Student: An arginine sits one helical turn from a glutamate at this site on the target, a ribbon-helix-helix protein CopG domain-containing protein from Selenomonadaceae.

The target sequence is: MRNLQVLLSEEEHKGLEKRAETEGLPLSVYVRSLLLGDEDEFSAAYKEALARVTALAPGTEFNLKSLFGTDWTQSRGTKLTLGRTFYEMVRSSAVPTVKALGKDSSNIMQYKRL

The starting antibody Fv is: VH: QVQLQESGPGLVKPSETLSLTCTVSGFLVSKRNWHWVRQAPGKGLEWLGVIFDSGDTEYNTPFTSRLTISVDTSKNQFSLKLSSVTAADTAVYYCARSYTGPMDHWGQGTLVTVSS VL: EIVLTQSPDFQSVTPKEKVTITCRASQSIRANLHWYQQKPDQSPKLLIKHRIYLQSGIPSRFSGSGSGTDFTLTINSLEAEDAATYYCQQAYFYPLTFGQGTKLEIK

In silico complex, binder last:
């Protein structure tokens, strides 16, 4: 993964934050989708993860692999980025319907649908 | 929009190889996952296998020794080869597309009969 | 391998009635269940993905529910055009498997 840094005014940053909020996306995911357009595999995977979480019954335990089931076929880079981003969104309460349970014996982060 | 069309011989002799091609239009074959599903006359749907955009495959257990799914990106096609066929392989064969979810586009199906 | 068992195999129904089709998985598949409709002499069509998401163009009289091992497809007010065979399909573990199908006929 490589970082791209862009200097923005406070007004520009707040404007992007509001636009991302309107789309229901974290700011970084929204900005990435603007830069990469409709071919952004990561933004699509993130939206799909949220949809699958909503489809889970409360009390269900899961990890990203079990969440996607046989559709866990994204590129390695997308899987890694999704893992980090999803955990950060859960930890920051941006996905309030999910609680992190910690890593299992295989070092895989486990979650619970609330 | 995306369209899938199966093609190949409608009659195959026992012990020979069944060979089908799915022609994809409206989308690049290299960008999604592609399935073969069959349905014997009067019976339900049976998943045969999938080829991923990576080129990796997954085959249903009974078919692991007889089934090959492959992609031809220059023709925008993917294909099925099923060796050593018997009458039990008589079915309508469907090709289908998926990506991060279920099979959302299907071909119209082609009947293949295995008979002497 | 995950076995899906649908019930009933067959149902003859009167228009405007509510229809319920069940799908039971041999082990938990969480929400990784999809529903397809296959009308006579046609290819299957995706109706519902991930147990609850109705696909674009599918009438709102169709809905899905359940989770884990027990899933239900409901048609709230049956129309004549709904005469078809319905299949559930799991996408939790390979191989992908379908239920045996439920055929609906109009009385």
């Amino acid at each position: 993964m490589r970082n791209l840094q862009v200097l923005l005014s406070e007004e520009e940053h707040k404007g992007l934050e509001k636009r991302a909020e309107t789309e229901g996306l974290p700011l970084s995911v929204y900005v990435r989708s603007l830069l990469l357009g409709d071919e952004d595999e990561f933004s699509a995977a993130y939206k799909e993860a949220l949809a699958r979480v909503t489809a889970l019954a409360p009390g269900t335990e899961f990890n990203l692999k079990s969440l996607f089931g046989t559709d866990w076929t994204q590129s390695r880079g997308t899987k890694l980025t999704l893992g980090r981003t999803f955990y950060e969104m859960v930890r920051s309460s941006a996905v309030p319907t999910v609680k992190a349970l910690g890593k299992d014996s295989s070092n895989i982060m486990q979650y619970k649908r609330l | 929009q995306v369209q899938l069309q199966e093609s190949g011989p409608g009659l195959v002799k026992p012990s020979e190889t069944l060979s089908l091609t799915c022609t994809v239009s409206g989308f690049l074959v290299s960008k999604r996952n592609w399935h073969w599903v069959r349905q014997a006359p009067g019976k339900g749907l049976e998943w045969l296998g999938v080829i991923f955009d990576s080129g990796d495959t997954e085959y249903n257990t009974p078919f692991t020794s007889r089934l090959t799914i492959s992609v031809d990106t220059s023709k925008n096609q993917f294909s099925l080869k099923l060796s050593s066929v018997t009458a039990a392989d008589t079915a309508v064969y469907y090709c289908a597309r998926s990506y991060t979810g279920p099979m959302d586009h299907w071909g119209q199906g082609t009947l293949v009969t295995v008979s002497s | 391998e995950i076995v899906l068992t649908q019930s009933p195999d067959f149902q003859s129904v009167t228009p405007k009635e509510k229809v319920t089709i069940t799908c039971r998985a041999s082990q938990s598949i969480r929400a990784n269940l999809h529903w397809y409709q296959q009308k006579p002499d046609q290819s299957p069509k995706l109706l519902i993905k991930h147990r609850i998401y109705l696909q674009s163009g599918i009438p709102s009289r169709f809905s899905g529910s359940g989770s884990g091992t027990d899933f239900t497809l409901t048609i709230n007010s049956l129309e004549a055009e709904d005469a078809a065979t319905y299949y559930c399909q799991q996408a939790y573990f390979y191989p992908l498997t379908f239920g045996q199908g439920t055929k609906l006929e109009i009385k």

Tutor: Every structure and outcome here comes from a prediction model, so treat each as a plausible guess, not a measurement. Numbering is sequential along each chain, with binder residues marked VH or VL. Each variant is compared with the incumbent, the best design so far.

Student: Quick sanity check on VL p.Asn32Tyr: gain, loss, or wash?

Tutor: A predicted loss. A small amide in CDR-L1 becomes a bulky aromatic ring. Neither design settles into a reliable pose, so contacts cannot explain the drop. The starting design stays.

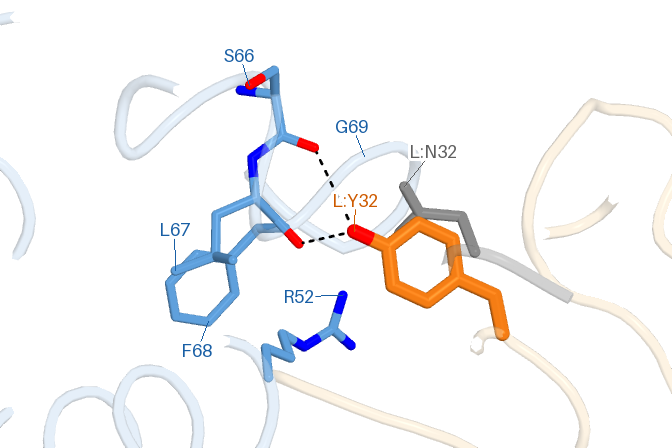
VL p.Asn32Tyr is shown near target Arg52 and Ser66 to Gly69, with the old side chain gray, the new one orange and target residues blue. In every panel, a dashed line is a polar contact in that particular model; the description keeps to bonds found in a majority of the models.

Student: Is VH p.Phe52Met deleterious to binding of the target?

Tutor: No, it is predicted to be neutral. The flexible methionine in CDR-H2 rests against target Thr73, whereas the incumbent cannot be placed with confidence. That contact brings no overall advantage, so phenylalanine remains.

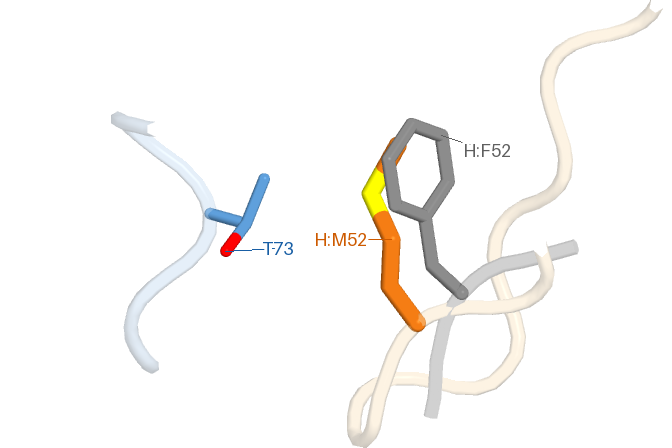
VH p.Phe52Met is shown with target Thr73.

Student: How would VL p.Ile52Leu change the interaction with the target?

Tutor: It would be expected to weaken it. This CDR-L2 side chain stays hydrophobic and only shifts its branch point. Shape may matter, but neither design has a trustworthy pose to show how. Isoleucine stays.

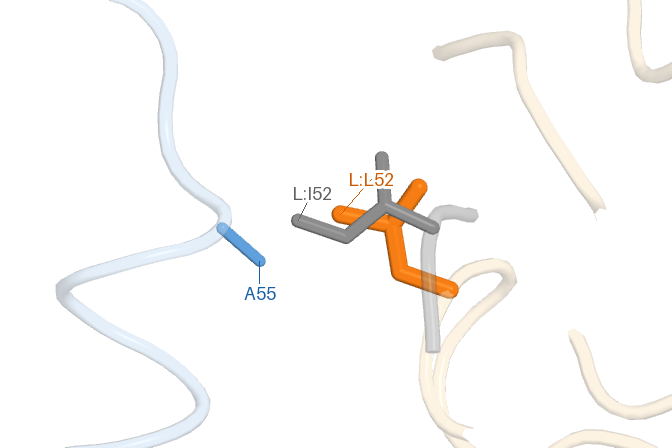
VL p.Ile52Leu is shown with target Ala55.

Student: Is VL p.Tyr94Trp a gain, a loss, or a wash?

Tutor: A predicted gain. With tyrosine the placement is uncertain; with tryptophan, this CDR-L3 position lies against target Thr70. The indole may fit the threonine well, though there is no dependable tyrosine contact to compare. This variant becomes the incumbent.

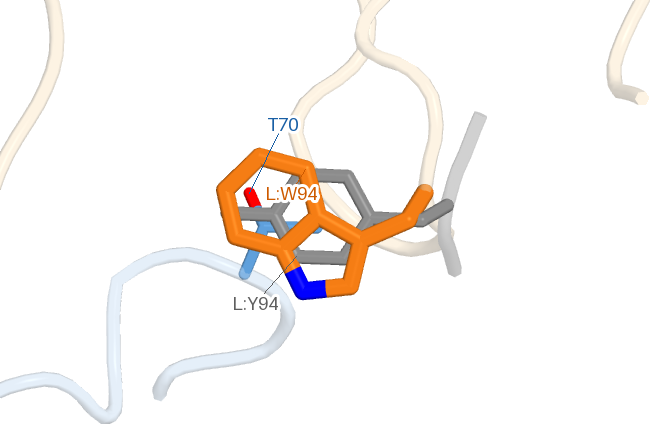
VL p.Tyr94Trp is shown with target Thr70.

Student: Does VL p.His50Lys harm binding?

Tutor: Yes, severely, in the prediction. The CDR-L2 histidine hydrogen-bonds to target Glu48 and leans on target Arg52, and with lysine no convincing pose remains. Lysine might seem a good partner for glutamate, but it probably sacrifices the ring's packing and brings positive charge beside the arginine. Histidine is kept.

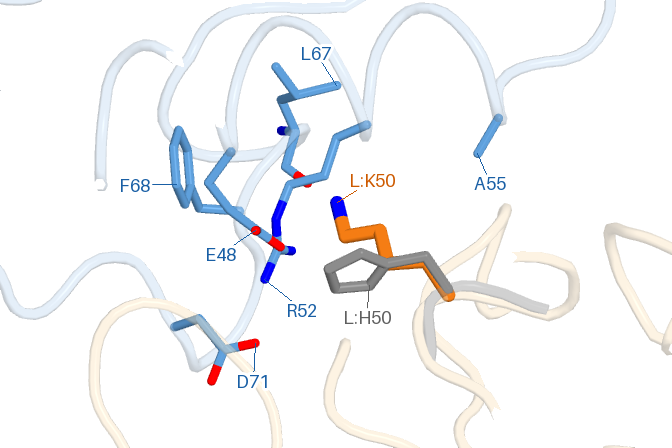
VL p.His50Lys is laid onto the earlier design's pose, with target residues including Glu48 and Arg52.

Student: What would VH p.Asp53Lys do to the interaction?

Tutor: It is predicted to strengthen it. The aspartate in CDR-H2 sits close to target Glu41, putting two negative charges together. Lysine forms a salt bridge with that same glutamate, so repulsion presumably gives way to attraction. The mutation joins VL Trp94 in the new incumbent.

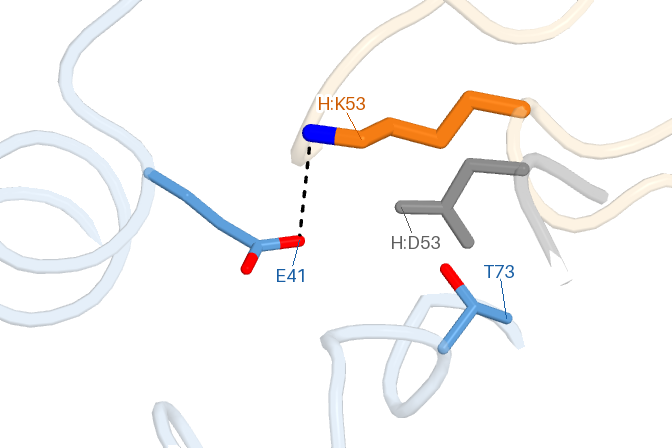
VH p.Asp53Lys is shown with target Glu41 and Thr73.

Student: Quick check on VL p.Lys49Gly: gain, loss, or wash?

Tutor: A large predicted loss. This framework lysine makes a salt bridge with target Glu48, and the glycine variant cannot be placed reliably. The lost charge need not be the cause: glycine also removes the whole side chain and may loosen the backbone just before CDR-L2. The incumbent stands.

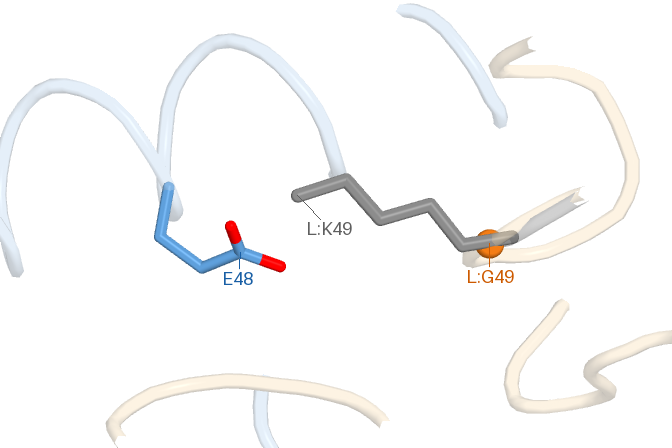
VL p.Lys49Gly is shown with target Glu48.

Student: Is VH p.Gly101Leu deleterious to binding?

Tutor: Yes, it is modelled as strongly deleterious. The CDR-H3 glycine just grazes target Glu48, Arg52 and Asp71, and with leucine the pose becomes uncertain. There may be no room for a side chain, or the loop may need a backbone shape that favors glycine. Glycine stays.

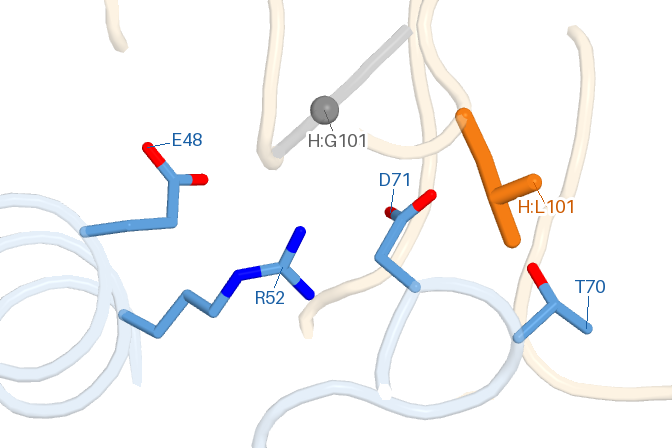
VH p.Gly101Leu is laid onto the earlier design's pose, with target Glu48, Arg52, Thr70 and Asp71.

Student: How would VL p.Arg51Ile change the interaction?

Tutor: It would strengthen it greatly, by prediction. The CDR-L2 arginine hydrogen-bonds to the backbone of target Ala55, which isoleucine only brushes. VL Arg30 also loses a hydrogen bond to target Ser66, and VL Ala31 its packing against target Leu56. These contacts don't explain the gain; perhaps a compact, uncharged residue suits the loop better. The mutation is carried forward in the new incumbent.

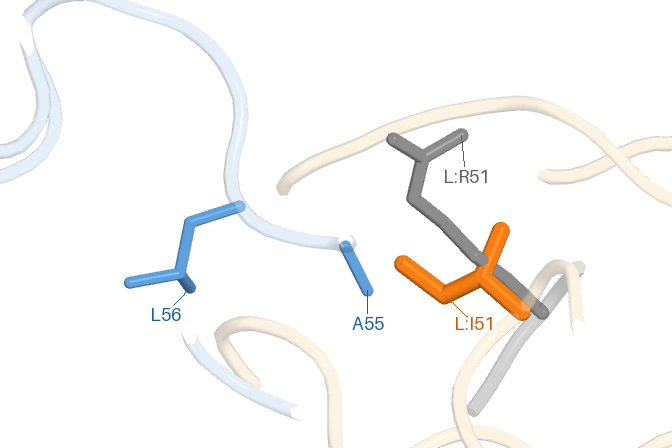
VL p.Arg51Ile is shown with target Ala55 and Leu56.

Student: Gain, loss, or wash for VL p.Lys49Tyr?

Tutor: A computed wash. The framework salt bridge to target Glu48 disappears, and tyrosine finds no lasting target contact. VH Lys53 loses its bridge to target Glu41 and VL Ala31 its contact with target Ala55, while VL Arg30 gains packing against target Ser66. Lysine stays, but its bridge appears dispensable here. Tyrosine may supply bulk that glycine lacks, although those two variants come from different incumbents.

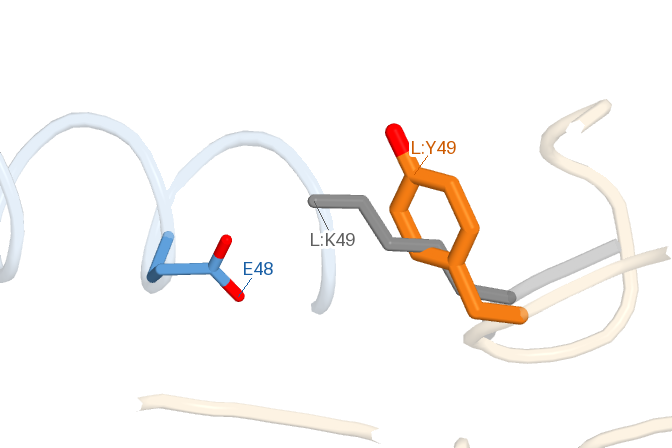
VL p.Lys49Tyr is shown with target Glu48.

Student: Is VL p.Phe93Leu bad for binding?

Tutor: No, the prediction is neutral. Phenylalanine at this CDR-L3 position only skims target Thr70, and so does leucine. The aromatic ring seems to add little, and the incumbent is unchanged.

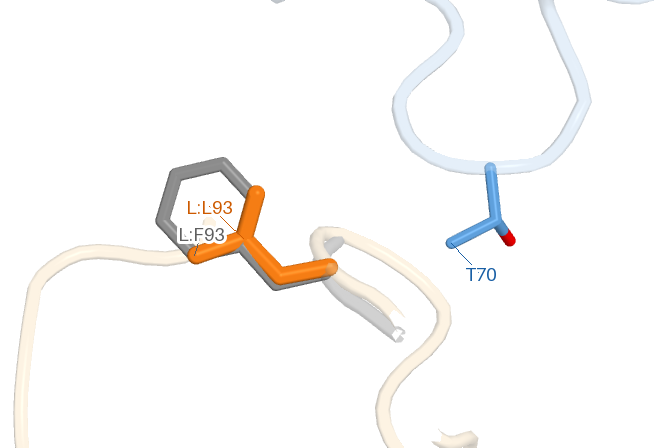
VL p.Phe93Leu is shown with target Thr70.

Student: How would VL p.Phe93Met affect the interaction?

Tutor: It isn't expected to change it. Methionine has the same marginal contact with target Thr70 as phenylalanine. Its flexibility apparently finds nothing more to grip, and it is not adopted.

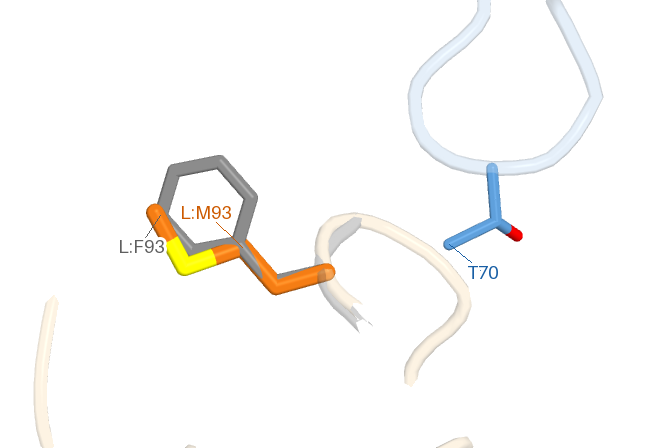
VL p.Phe93Met is shown with target Thr70.

Student: And VL p.Phe93Trp: gain, loss, or wash?

Tutor: A wash, as modelled. Like phenylalanine, the larger ring system hardly reaches target Thr70. Extra hydrophobic surface generally helps only when it is buried, which seems not to happen here. Phenylalanine remains.

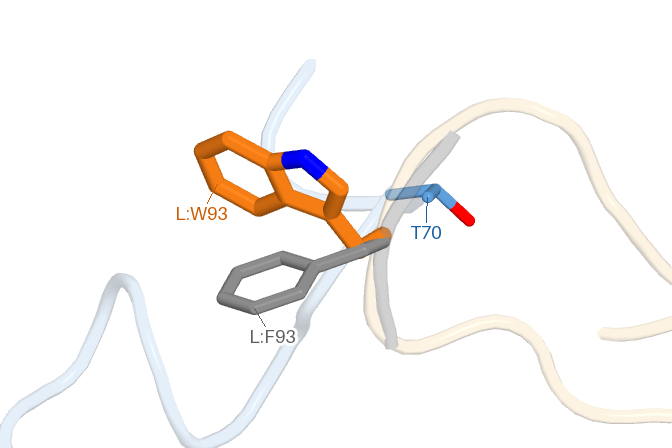
VL p.Phe93Trp is shown with target Thr70.

Student: Is VL p.Trp94His deleterious to binding?

Tutor: No, it is computed to be neutral. Histidine sits against target Thr70 just as tryptophan does. A smaller ring seems sufficient in this incumbent, so size alone is unlikely to explain tryptophan's advantage over tyrosine. Tryptophan is retained.

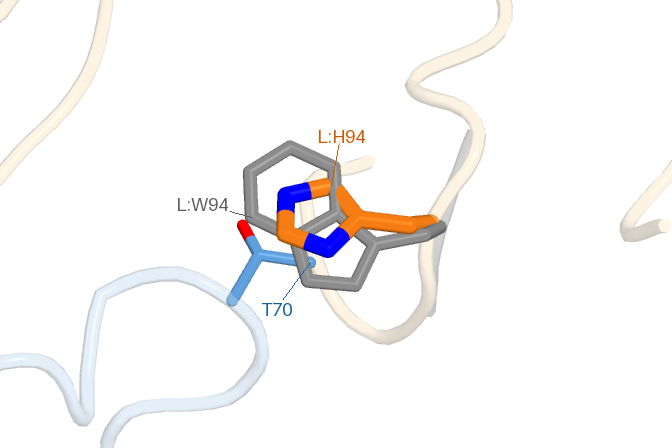
VL p.Trp94His is shown with target Thr70.

Student: What would VH p.Phe52Gln do to the interaction?

Tutor: Likely nothing, according to the prediction. Both phenylalanine and glutamine press against target Thr73. Together with the methionine variant, this suggests that aromatic, nonpolar and polar side chains of similar reach can all serve. The incumbent holds.

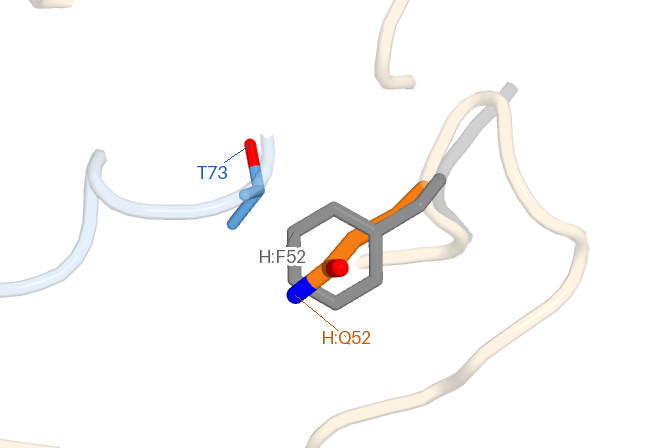
VH p.Phe52Gln is shown with target Thr73.

Student: Quick sanity check on VL p.Arg30Ile: gain, loss, or wash?

Tutor: A predicted wash. The CDR-L1 arginine hydrogen-bonds to the backbone of target Glu61, whereas isoleucine nestles against target Ser66. VL Ala31 also loses its packing with target Ala55. The new contact may offset the losses, and arginine stays.

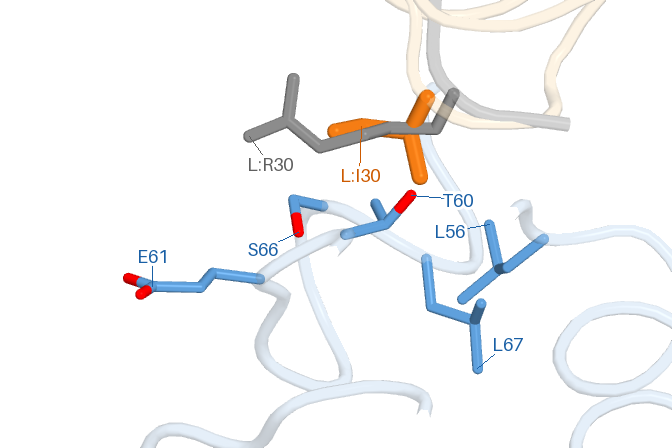
VL p.Arg30Ile is shown with target residues including Glu61 and Ser66.

Student: Does VL p.Phe93Asp hurt binding?

Tutor: No, it is modelled as neutral. Aspartate keeps the same faint contact with target Thr70, and VL Arg30 picks up packing against target Ser66. Tolerance of even a negative charge suggests that this position faces mostly solvent. The mutation is not carried forward.

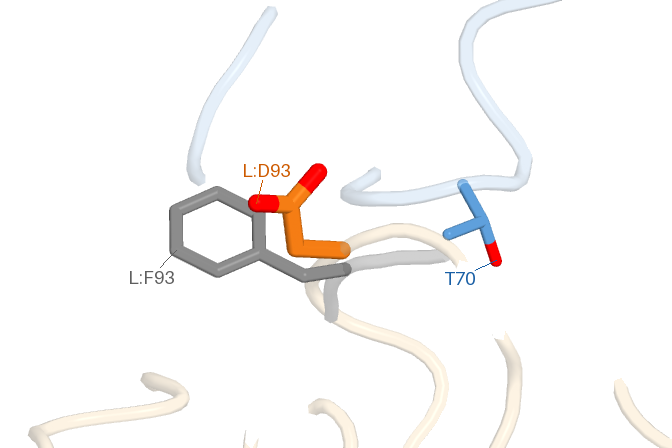
VL p.Phe93Asp is shown with target Thr70.

Student: How would VL p.Asn32Val change the interaction with the target?

Tutor: It is predicted to weaken it. The CDR-L1 asparagine hydrogen-bonds to target Arg52, while valine makes only glancing contact with that arginine and target Leu67. New packing of VL Ala31 against target Leu56, and of VL Tyr92 against target Gly69, does not make up the difference. A small polar side chain probably suits this spot, which also fits the loss with tyrosine. Asparagine stays.

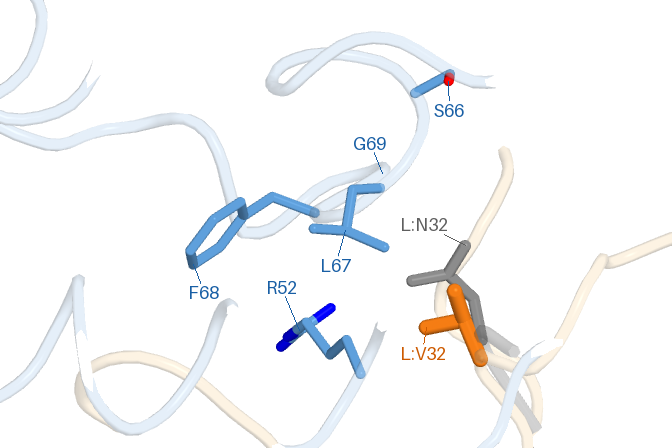
VL p.Asn32Val is shown with target Arg52 and Ser66 to Gly69.

Student: Which design ranks best overall?

Tutor: The one combining VL p.Tyr94Trp, VH p.Asp53Lys and VL p.Arg51Ile. It ranks far above the start in the predictions, and its interface is modelled with confidence.

Its sequence is: VH: QVQLQESGPGLVKPSETLSLTCTVSGFLVSKRNWHWVRQAPGKGLEWLGVIFKSGDTEYNTPFTSRLTISVDTSKNQFSLKLSSVTAADTAVYYCARSYTGPMDHWGQGTLVTVSS VL: EIVLTQSPDFQSVTPKEKVTITCRASQSIRANLHWYQQKPDQSPKLLIKHIIYLQSGIPSRFSGSGSGTDFTLTINSLEAEDAATYYCQQAYFWPLTFGQGTKLEIK

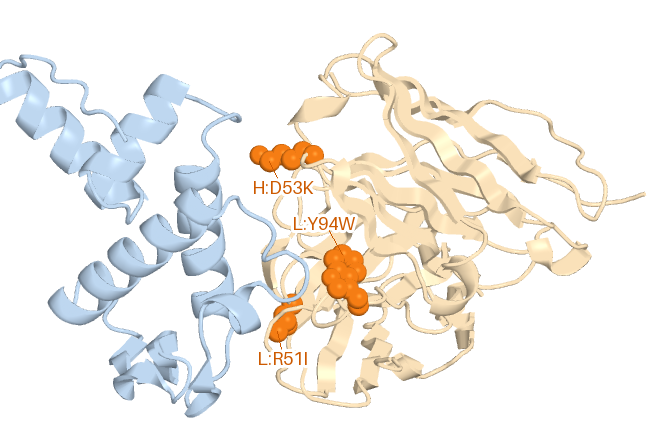
The whole final complex is shown with the target pale blue, the binder pale orange and the side chains that differ from the start as orange spheres.

Student: So what does this target want from a binder?

Tutor: Around target Glu48 and Arg52, the predictions favor compact polar partners. VL His50 and VH Thr100 each engage both residues, and VL Asn32 hydrogen-bonds to the arginine. Beside them, glycine is favored at VH 101. Opposite target Glu41, lysine is preferred to aspartate at VH 53.

Near target Ala55, the predictions favor isoleucine over arginine at VL 51 and over leucine at VL 52. Against target Thr70, tryptophan or histidine serves at VL 94, alongside packing from VL Leu96 and backbone hydrogen bonds from VL Ala91. VL Tyr53 covers target Ala51 and Thr54, and VH Tyr99 covers target Ala44, though no variant tests these supporting contacts or those of VH Thr100.

There is latitude at VL 93, VL 30 and VH 52, and VL 49 accepts lysine or tyrosine. The changes to avoid, on these predictions, are glycine at VL 49, lysine at VL 50, a bulky side chain at VH 101, and tyrosine or valine in place of the amide at VL 32.